# Mutations at the interface of a nanobody and a DUF739 family protein

The target is a bacterial DUF739 family protein.

Target sequence: MINVLKLKARLKEKDLTQVELAKKMGIDPATLNKKLNNELGETLKVAEAQMMKEILEIPNSEVIEYFFK

Starting nanobody, numbered sequentially along the chain: QVQLQESGGGLVQAGGSLRLSCTTSGFTGNIFVLSWFRQAPGEEREFVGAIIDIGSVTYYADSVKGRFTISRDNAKNTFYLQMNSLKTEDTAVYYCAASLSLVRVTDPYSPDLYWGQGTQVTVSS

Predicted structure:
Amino acid sequence: MINVLKLKARLKEKDLTQVELAKKMGIDPATLNKKLNNELGETLKVAEAQMMKEILEIPNSEVIEYFFK
Amino acid sequence: QVQLQESGGGLVQAGGSLRLSCTTSGFTGNIFVLSWFRQAPGEEREFVGAIIDIGSVTYYADSVKGRFTISRDNAKNTFYLQMNSLKTEDTAVYYCAASLSLVRVTDPYSPDLYWGQGTQVTVSS
């Protein structure tokens, strides 16, 4: 499960908004918001999570804390 | 239809080594986590270790860390559990599992897990 609080803190550290993250990922900001809130029918794909990791420069040692807690 | 099949189980002496394989097939979606769990008689299924497709991260239960290693061969759609320095308490049925969603890695009760049939590992003293 995505740690939304940790993700939002990381966005702030990287001086990015969630809208800017969505644009860098090439997806609609509303769609990203639905995926982060685990709304029905909107789940994050492996490729999207990998892009988030790369854009936010999340180290491998923190992947579980961000995506699987 | 996602299917997983374990192989490589058997009888081995304490201190010995064994390599388990898990072959995956039938994907229509993304796999986030490929993991190993084990279950001894009368016990609950417990987490052993996982390889996570985001960054190719490996993660291990404390009881096996330093002794067990997970690797994968994407050309063969197979991932492995290399078990070294085996102990009698490692005796269990070993299951591979695949997670198609962002679930807690160590939770065997996640609704999005797909399971293999299990392979018996018996460590004799």

All structures and binding effects here are computed rather than measured, so they may be mistaken.

## Trial 1: D53M/V57T/L102I

D53M/V57T/L102I ranks worse than the starting design, which serves as the first reference. In the binder's CDR2, Asp53 rests on target Val46, whereas Met53 only grazes Gln50; Thr57 trades packing against target Asn60 and Val63 for a hydrogen bond to the Asn60 backbone. In CDR3, Ile102 keeps its nonpolar partners but loses leucine's backbone hydrogen bond with target Met1. Any of these changes could be responsible.

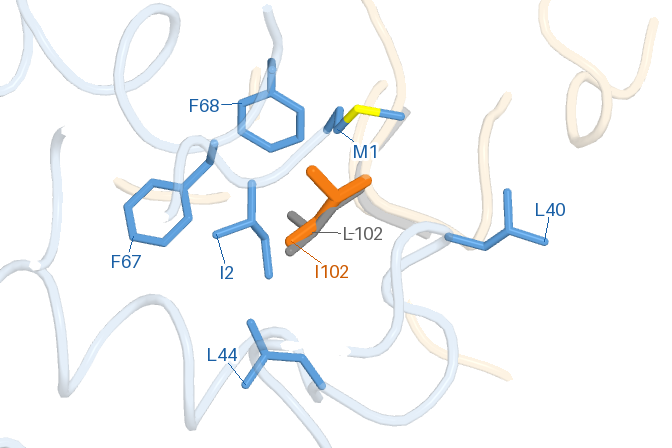
L102I is shown near target Met1, Leu44 and Phe68, with the old side chain gray, the new one orange and target residues blue. Here and below, any dashes link polar atoms that lie close in one sampled model; a bond that most other predictions lack is treated as absent in the text.

## Trial 2: N30F/I54E/V57N

N30F/I54E/V57N is predicted to diminish binding greatly, and the variant cannot be placed reliably on the target. In the reference, binder Asn30 is peripheral, Val57 meets target Asn60 and Val63, and binder Ile54 lies among target Ala49, Lys53, Val63, Phe67 and Phe68. A charge in that largely hydrophobic pocket is a plausible cause, although the other mutations may contribute.

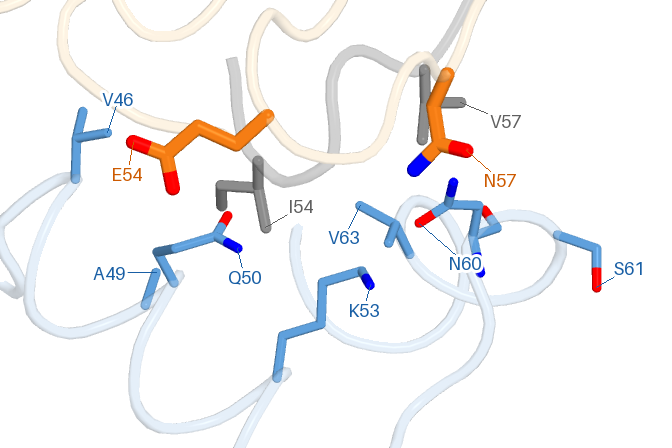
I54E and V57N are laid onto the reference pose near target Ala49, Lys53, Asn60 and Val63.

## Trial 3: Y59R

With Y59R, the nanobody is less likely to bind, by the model. Both tyrosine and arginine at this CDR2 position lie against target Ile64, so no lost partner explains the result. An aromatic ring may simply cover isoleucine better than a flexible, charged chain does.

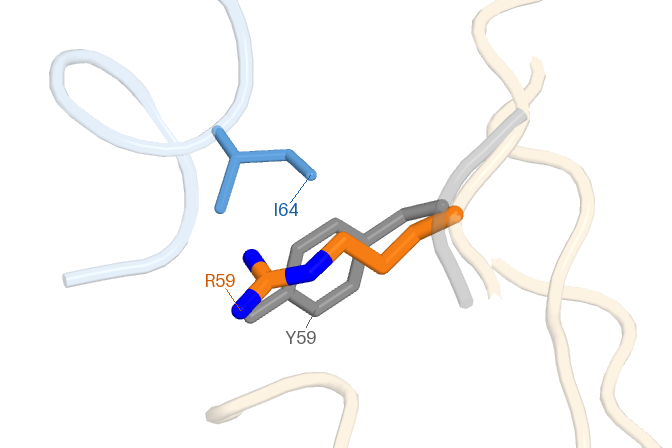
Y59R is shown beside target Ile64.

## Trial 4: I54E

I54E alone ranks far worse than the reference. No dependable pose emerges, so this mutation suffices to reproduce the collapse in trial 2. Although target Lys53 offers a nearby positive charge, the carboxylate would probably have to shed water beside Ala49, Val63, Phe67 and Phe68, a cost that isoleucine avoids.

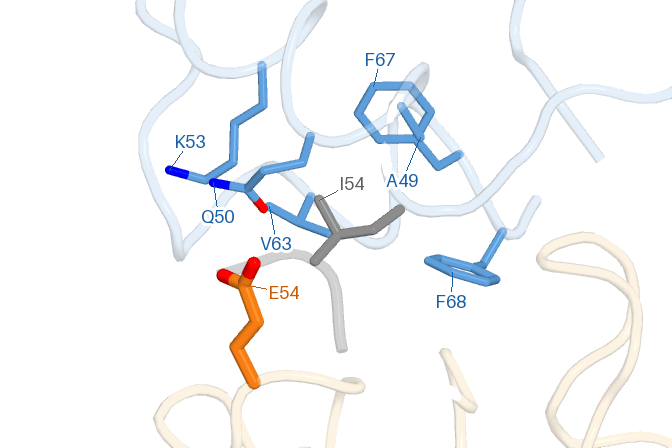
I54E is laid onto the reference pose among target Ala49, Lys53, Val63, Phe67 and Phe68.

## Trial 5: F32A

F32A is predicted to boost binding, and the variant becomes the reference. In CDR1, Phe32 touches target Lys45, Val46 and Phe68, while Ala32 reaches only Val46. The interface also adjusts elsewhere: binder Ile54 and Leu102 gain target Val46, and binder Val57 gains target Ile64. Backbone hydrogen bonds with target Gln50 and Met1 disappear, as does the contact of Ile54 with target Phe67. Removing the bulky ring may let the neighboring loops settle more favorably.

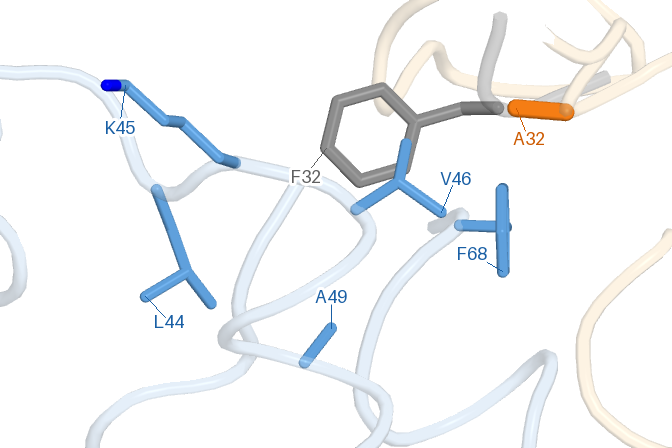
F32A is shown with target Lys45, Val46 and Phe68.

## Trial 6: L102V

The L102V variant is expected to be a weaker binder than the new reference. Binder Leu102 spans target Leu44, Val46, Ala49 and Phe68. Valine gives up Val46 and Ala49 while gaining Phe67 and a backbone hydrogen bond with Leu44, and binder Gly55 loses its bond to target Asn60. The shorter, β-branched chain seems to fit this nonpolar patch less well.

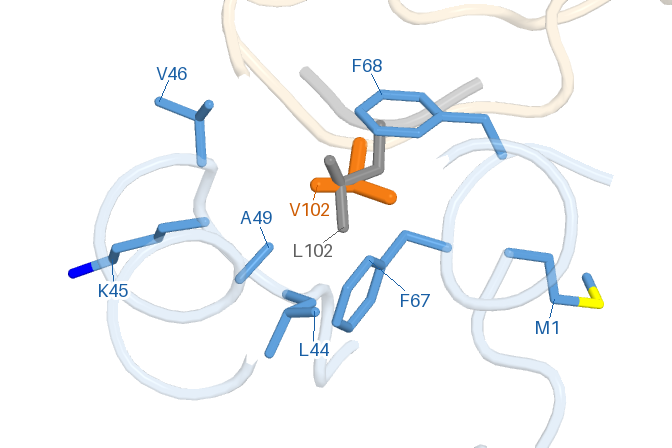
L102V is shown among target Leu44, Val46, Ala49, Phe67 and Phe68.

## Trial 7: I52M/V57F/R104F

By the model, I52M/V57F/R104F makes binding far less likely. In the reference, binder Ile52 and Val57 both lean on target Ile64, and binder Arg104 meets the target's terminal residues, Met1 and Lys69. The new side chains might crowd these sites, but without a trustworthy pose the cause remains open.

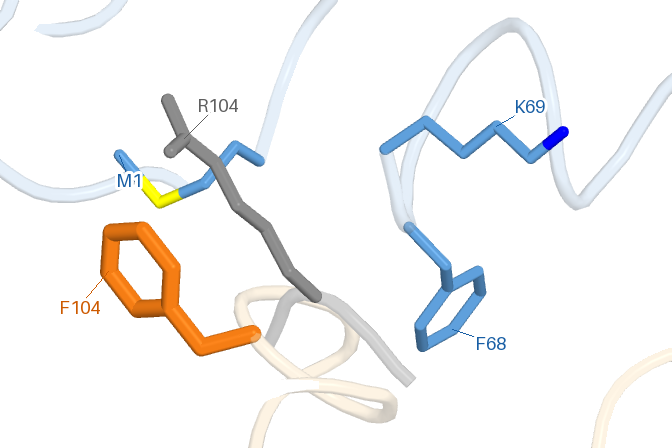
R104F is laid onto the reference pose beside target Met1, Phe68 and Lys69.

## Trial 8: V105I

V105I is predicted to be harmless but brings no clear gain, and is not retained. In CDR3, Ile105 preserves valine's packing and backbone hydrogen bond with target Phe68 and also reaches Ile64. Binder Arg104 meanwhile loses touch with target Met1, which may offset the added contact.

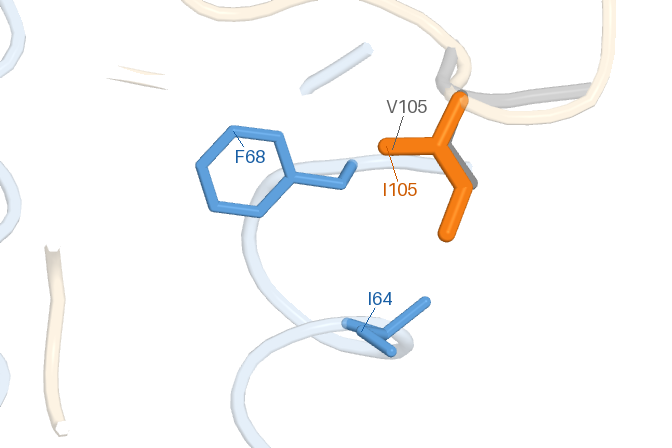
V105I is shown against target Ile64 and Phe68.

## Trial 9: L102F

L102F ranks worse than the reference. The ring keeps all of leucine's partners, adds target Ile2, Lys45 and Phe67, and comes with a restored backbone bond to Met1. However, binder Ala32 and Ile54 both leave target Val46, and binder Gly55 loses its bond to target Asn60. A larger residue apparently makes its contacts at its neighbors' expense; together with L102V, this suggests that leucine's size and shape suit the site.

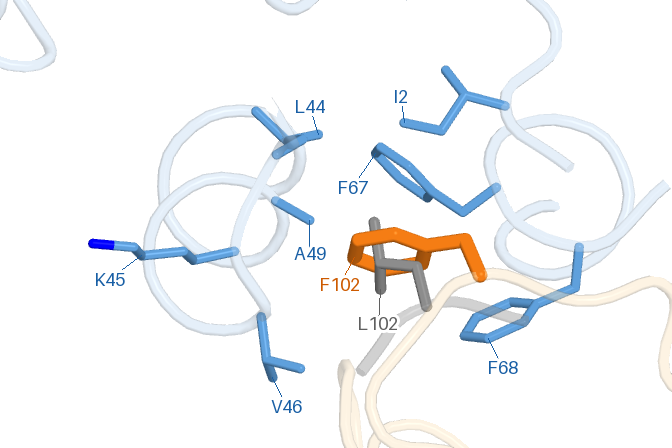
L102F is shown among target Ile2, Leu44, Val46, Phe67 and Phe68.

## Trial 10: V57I

V57I leaves predicted binding about unchanged, so valine stays. Both side chains contact target Asn60, and isoleucine meets Val63 in place of Ile64, while binder Arg104 parts from target Met1. Swapping one aliphatic partner for another appears to be an even exchange.

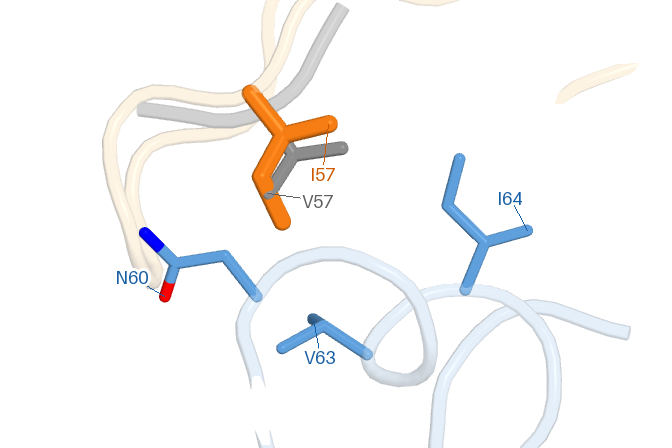
V57I is shown near target Asn60, Val63 and Ile64.

## Trial 11: I54Y/V103F/R104F

I54Y/V103F/R104F is predicted to be very harmful. The nanobody adopts a different pose, in which Tyr54 has no lasting contact with the target. Binder position 103, formerly marginal, puts its new ring against target Ala49, Lys53 and Val63, previously partners of binder Ile54. Position 104 moves from target Met1 and Lys69 to Val46, Ala49 and Phe67. Tyrosine may be too large for the pocket, though its effect is not isolated.

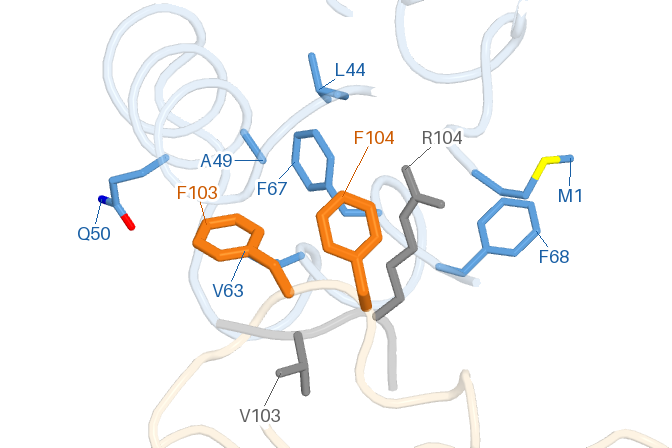
V103F and R104F are shown near target Ala49, Val63 and Phe67, with the old binder laid onto the new pose.

## Trial 12: N30D/I52V/I54V

N30D/I52V/I54V is expected to give a stronger binder, and all three mutations enter the reference. Binder Asp30 only brushes target Val46, binder Val52 keeps target Ile64 and Phe68, and binder Val54 stays in its pocket, exchanging target Val46 for Phe67.

Elsewhere, binder Asp53 regains target Val46, the Gly55 backbone bond switches from target Asn60 to Gln50, and binder Leu102 bonds again with target Met1 as Arg104 leaves it. Smaller side chains may seat CDR2 better, but no single mutation can be credited.

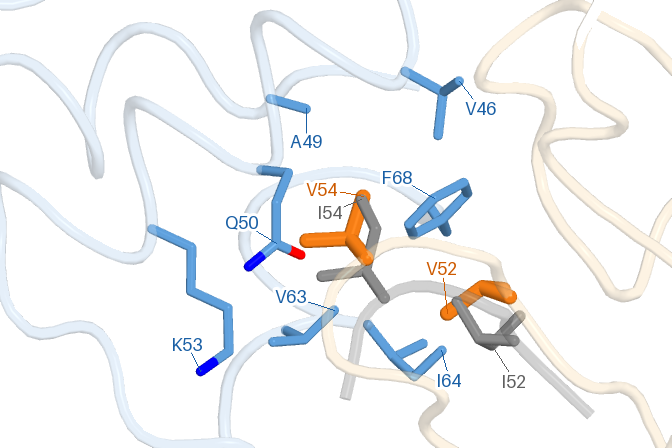
I52V and I54V are shown with target Ala49, Lys53, Val63, Ile64 and Phe68.

## Trial 13: V52I/R104P/Y109F

V52I/R104P/Y109F is predicted to diminish binding. The mutated binder positions keep their partners: 52 touches target Ile64 and Phe68, 104 touches target Lys69, and 109 still has no stable contact. The losses occur nearby, where binder Val33 leaves target Phe68 and binder Val57 leaves target Ile64. The larger Ile52 could displace them, although proline may also alter CDR3.

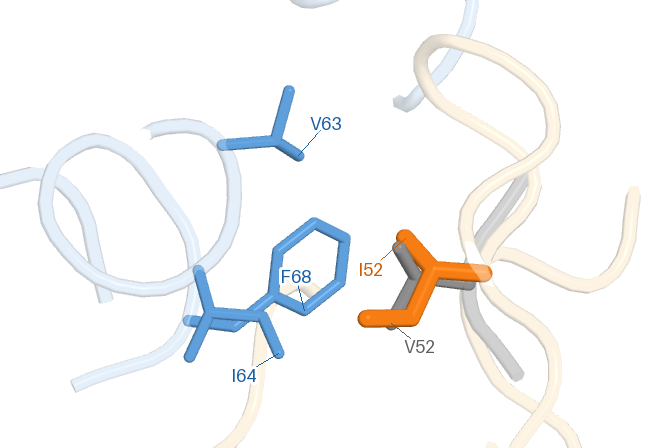
V52I is shown beside target Val63, Ile64 and Phe68.

## Trial 14: V105L

V105L ranks better and is carried forward. Like valine in the current reference, Leu105 lies against target Ile64 and Phe68 and shares a backbone hydrogen bond with Phe68. What is new is a backbone bond between binder Val103 and target Met1. Since isoleucine is neutral here, albeit in an earlier reference, leucine's shape may matter more than its added carbon, perhaps by repositioning CDR3.

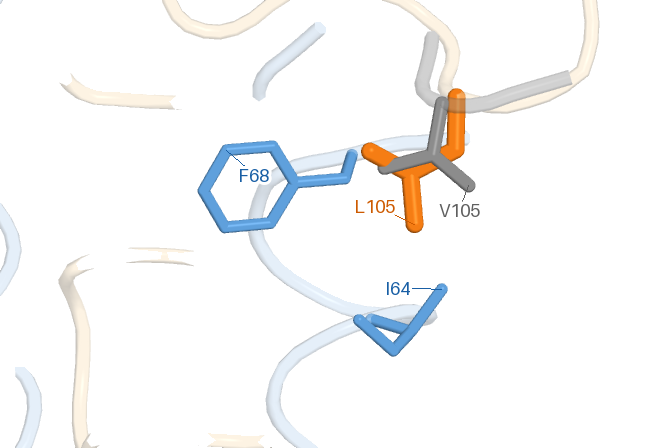
V105L is shown against target Ile64 and Phe68.

## Trial 15: V57M/L102D/L105D

The V57M/L102D/L105D variant is expected to be a far weaker binder, and its placement is unresolved. Both binder leucines normally cover target Phe68 and adjacent nonpolar residues, so the aspartates probably bring charge onto a surface that cannot compensate for it. The effect of replacing binder Val57, beside target Asn60, Val63 and Ile64, cannot be separated.

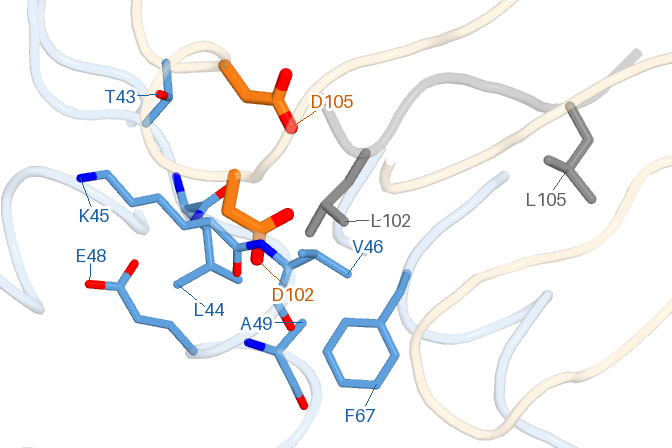
L102D and L105D are laid onto the reference pose near target Leu44, Val46, Ala49 and Phe67.

## Trial 16: V54I

The reversion V54I ranks about level with the reference, which keeps valine. Isoleucine retains every pocket contact and adds target Val46 and Gln50 without evident benefit. The pocket seems to accept either residue, which suggests that the gain in trial 12 owes more to N30D, I52V or both.

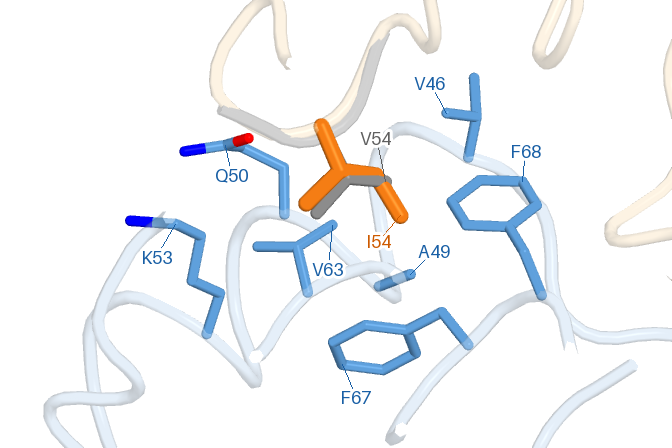
V54I is shown among target Val46, Ala49, Gln50, Lys53, Val63 and Phe67.

## Trial 17: V33A/V52I/L102P

With V33A/V52I/L102P, the model finds binding much less likely. Binder Ala33 scarcely reaches target Phe68, on which valine rests, while Ile52 keeps the same partners. Binder Pro102 holds the backbone bond with target Met1 but exchanges Ala49 for Phe67, which binder Val54 loses. These modest shifts do not fully explain so large a drop; thinner packing and a constrained CDR3 may both contribute.

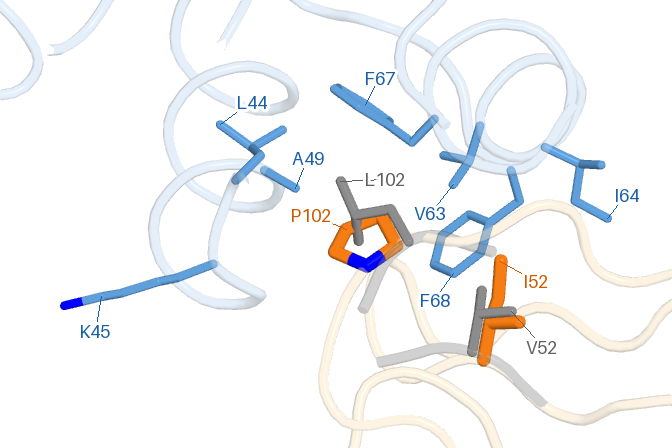
L102P and V52I are shown with target Leu44, Ala49, Ile64, Phe67 and Phe68.

## N30D/F32A/I52V/I54V/V105L in combination

The best design carries the mutations of trials 5, 12 and 14. It ranks far better than the starting nanobody, and its interface is predicted with confidence.

Final sequence: QVQLQESGGGLVQAGGSLRLSCTTSGFTGDIAVLSWFRQAPGEEREFVGAIVDVGSVTYYADSVKGRFTISRDNAKNTFYLQMNSLKTEDTAVYYCAASLSLVRLTDPYSPDLYWGQGTQVTVSS

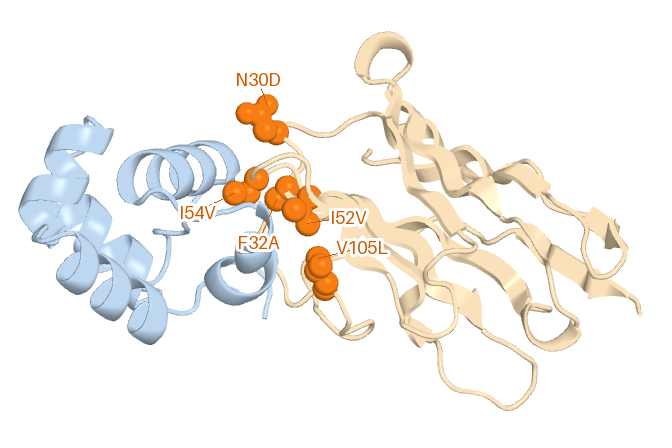
The final complex is shown with the target pale blue, the binder pale orange and side chains that differ from the start as orange spheres.

The predictions favor a binder that covers the hydrophobic surface around target Phe68 and Ile64 with moderately sized aliphatic side chains. In CDR2, this means valine or isoleucine at 54, in the pocket bounded by target Ala49, Val63 and Phe67, either residue at 57, probably valine at 52, and tyrosine over arginine at 59. In CDR3, leucine is preferred at both 102 and 105, while CDR1 does best with a small residue at 32 and possibly valine at 33. Hydrogen bonds from the binder's backbone to target Met1, Gln50 and Phe68 complete the interface.

The predictions disfavor negative charge at binder position 54, and probably at 102 and 105, as well as valine or phenylalanine at 102 and several bulky substitutions at once. Against this target, side chains that fit alongside their neighbors appear to matter more than additional contacts.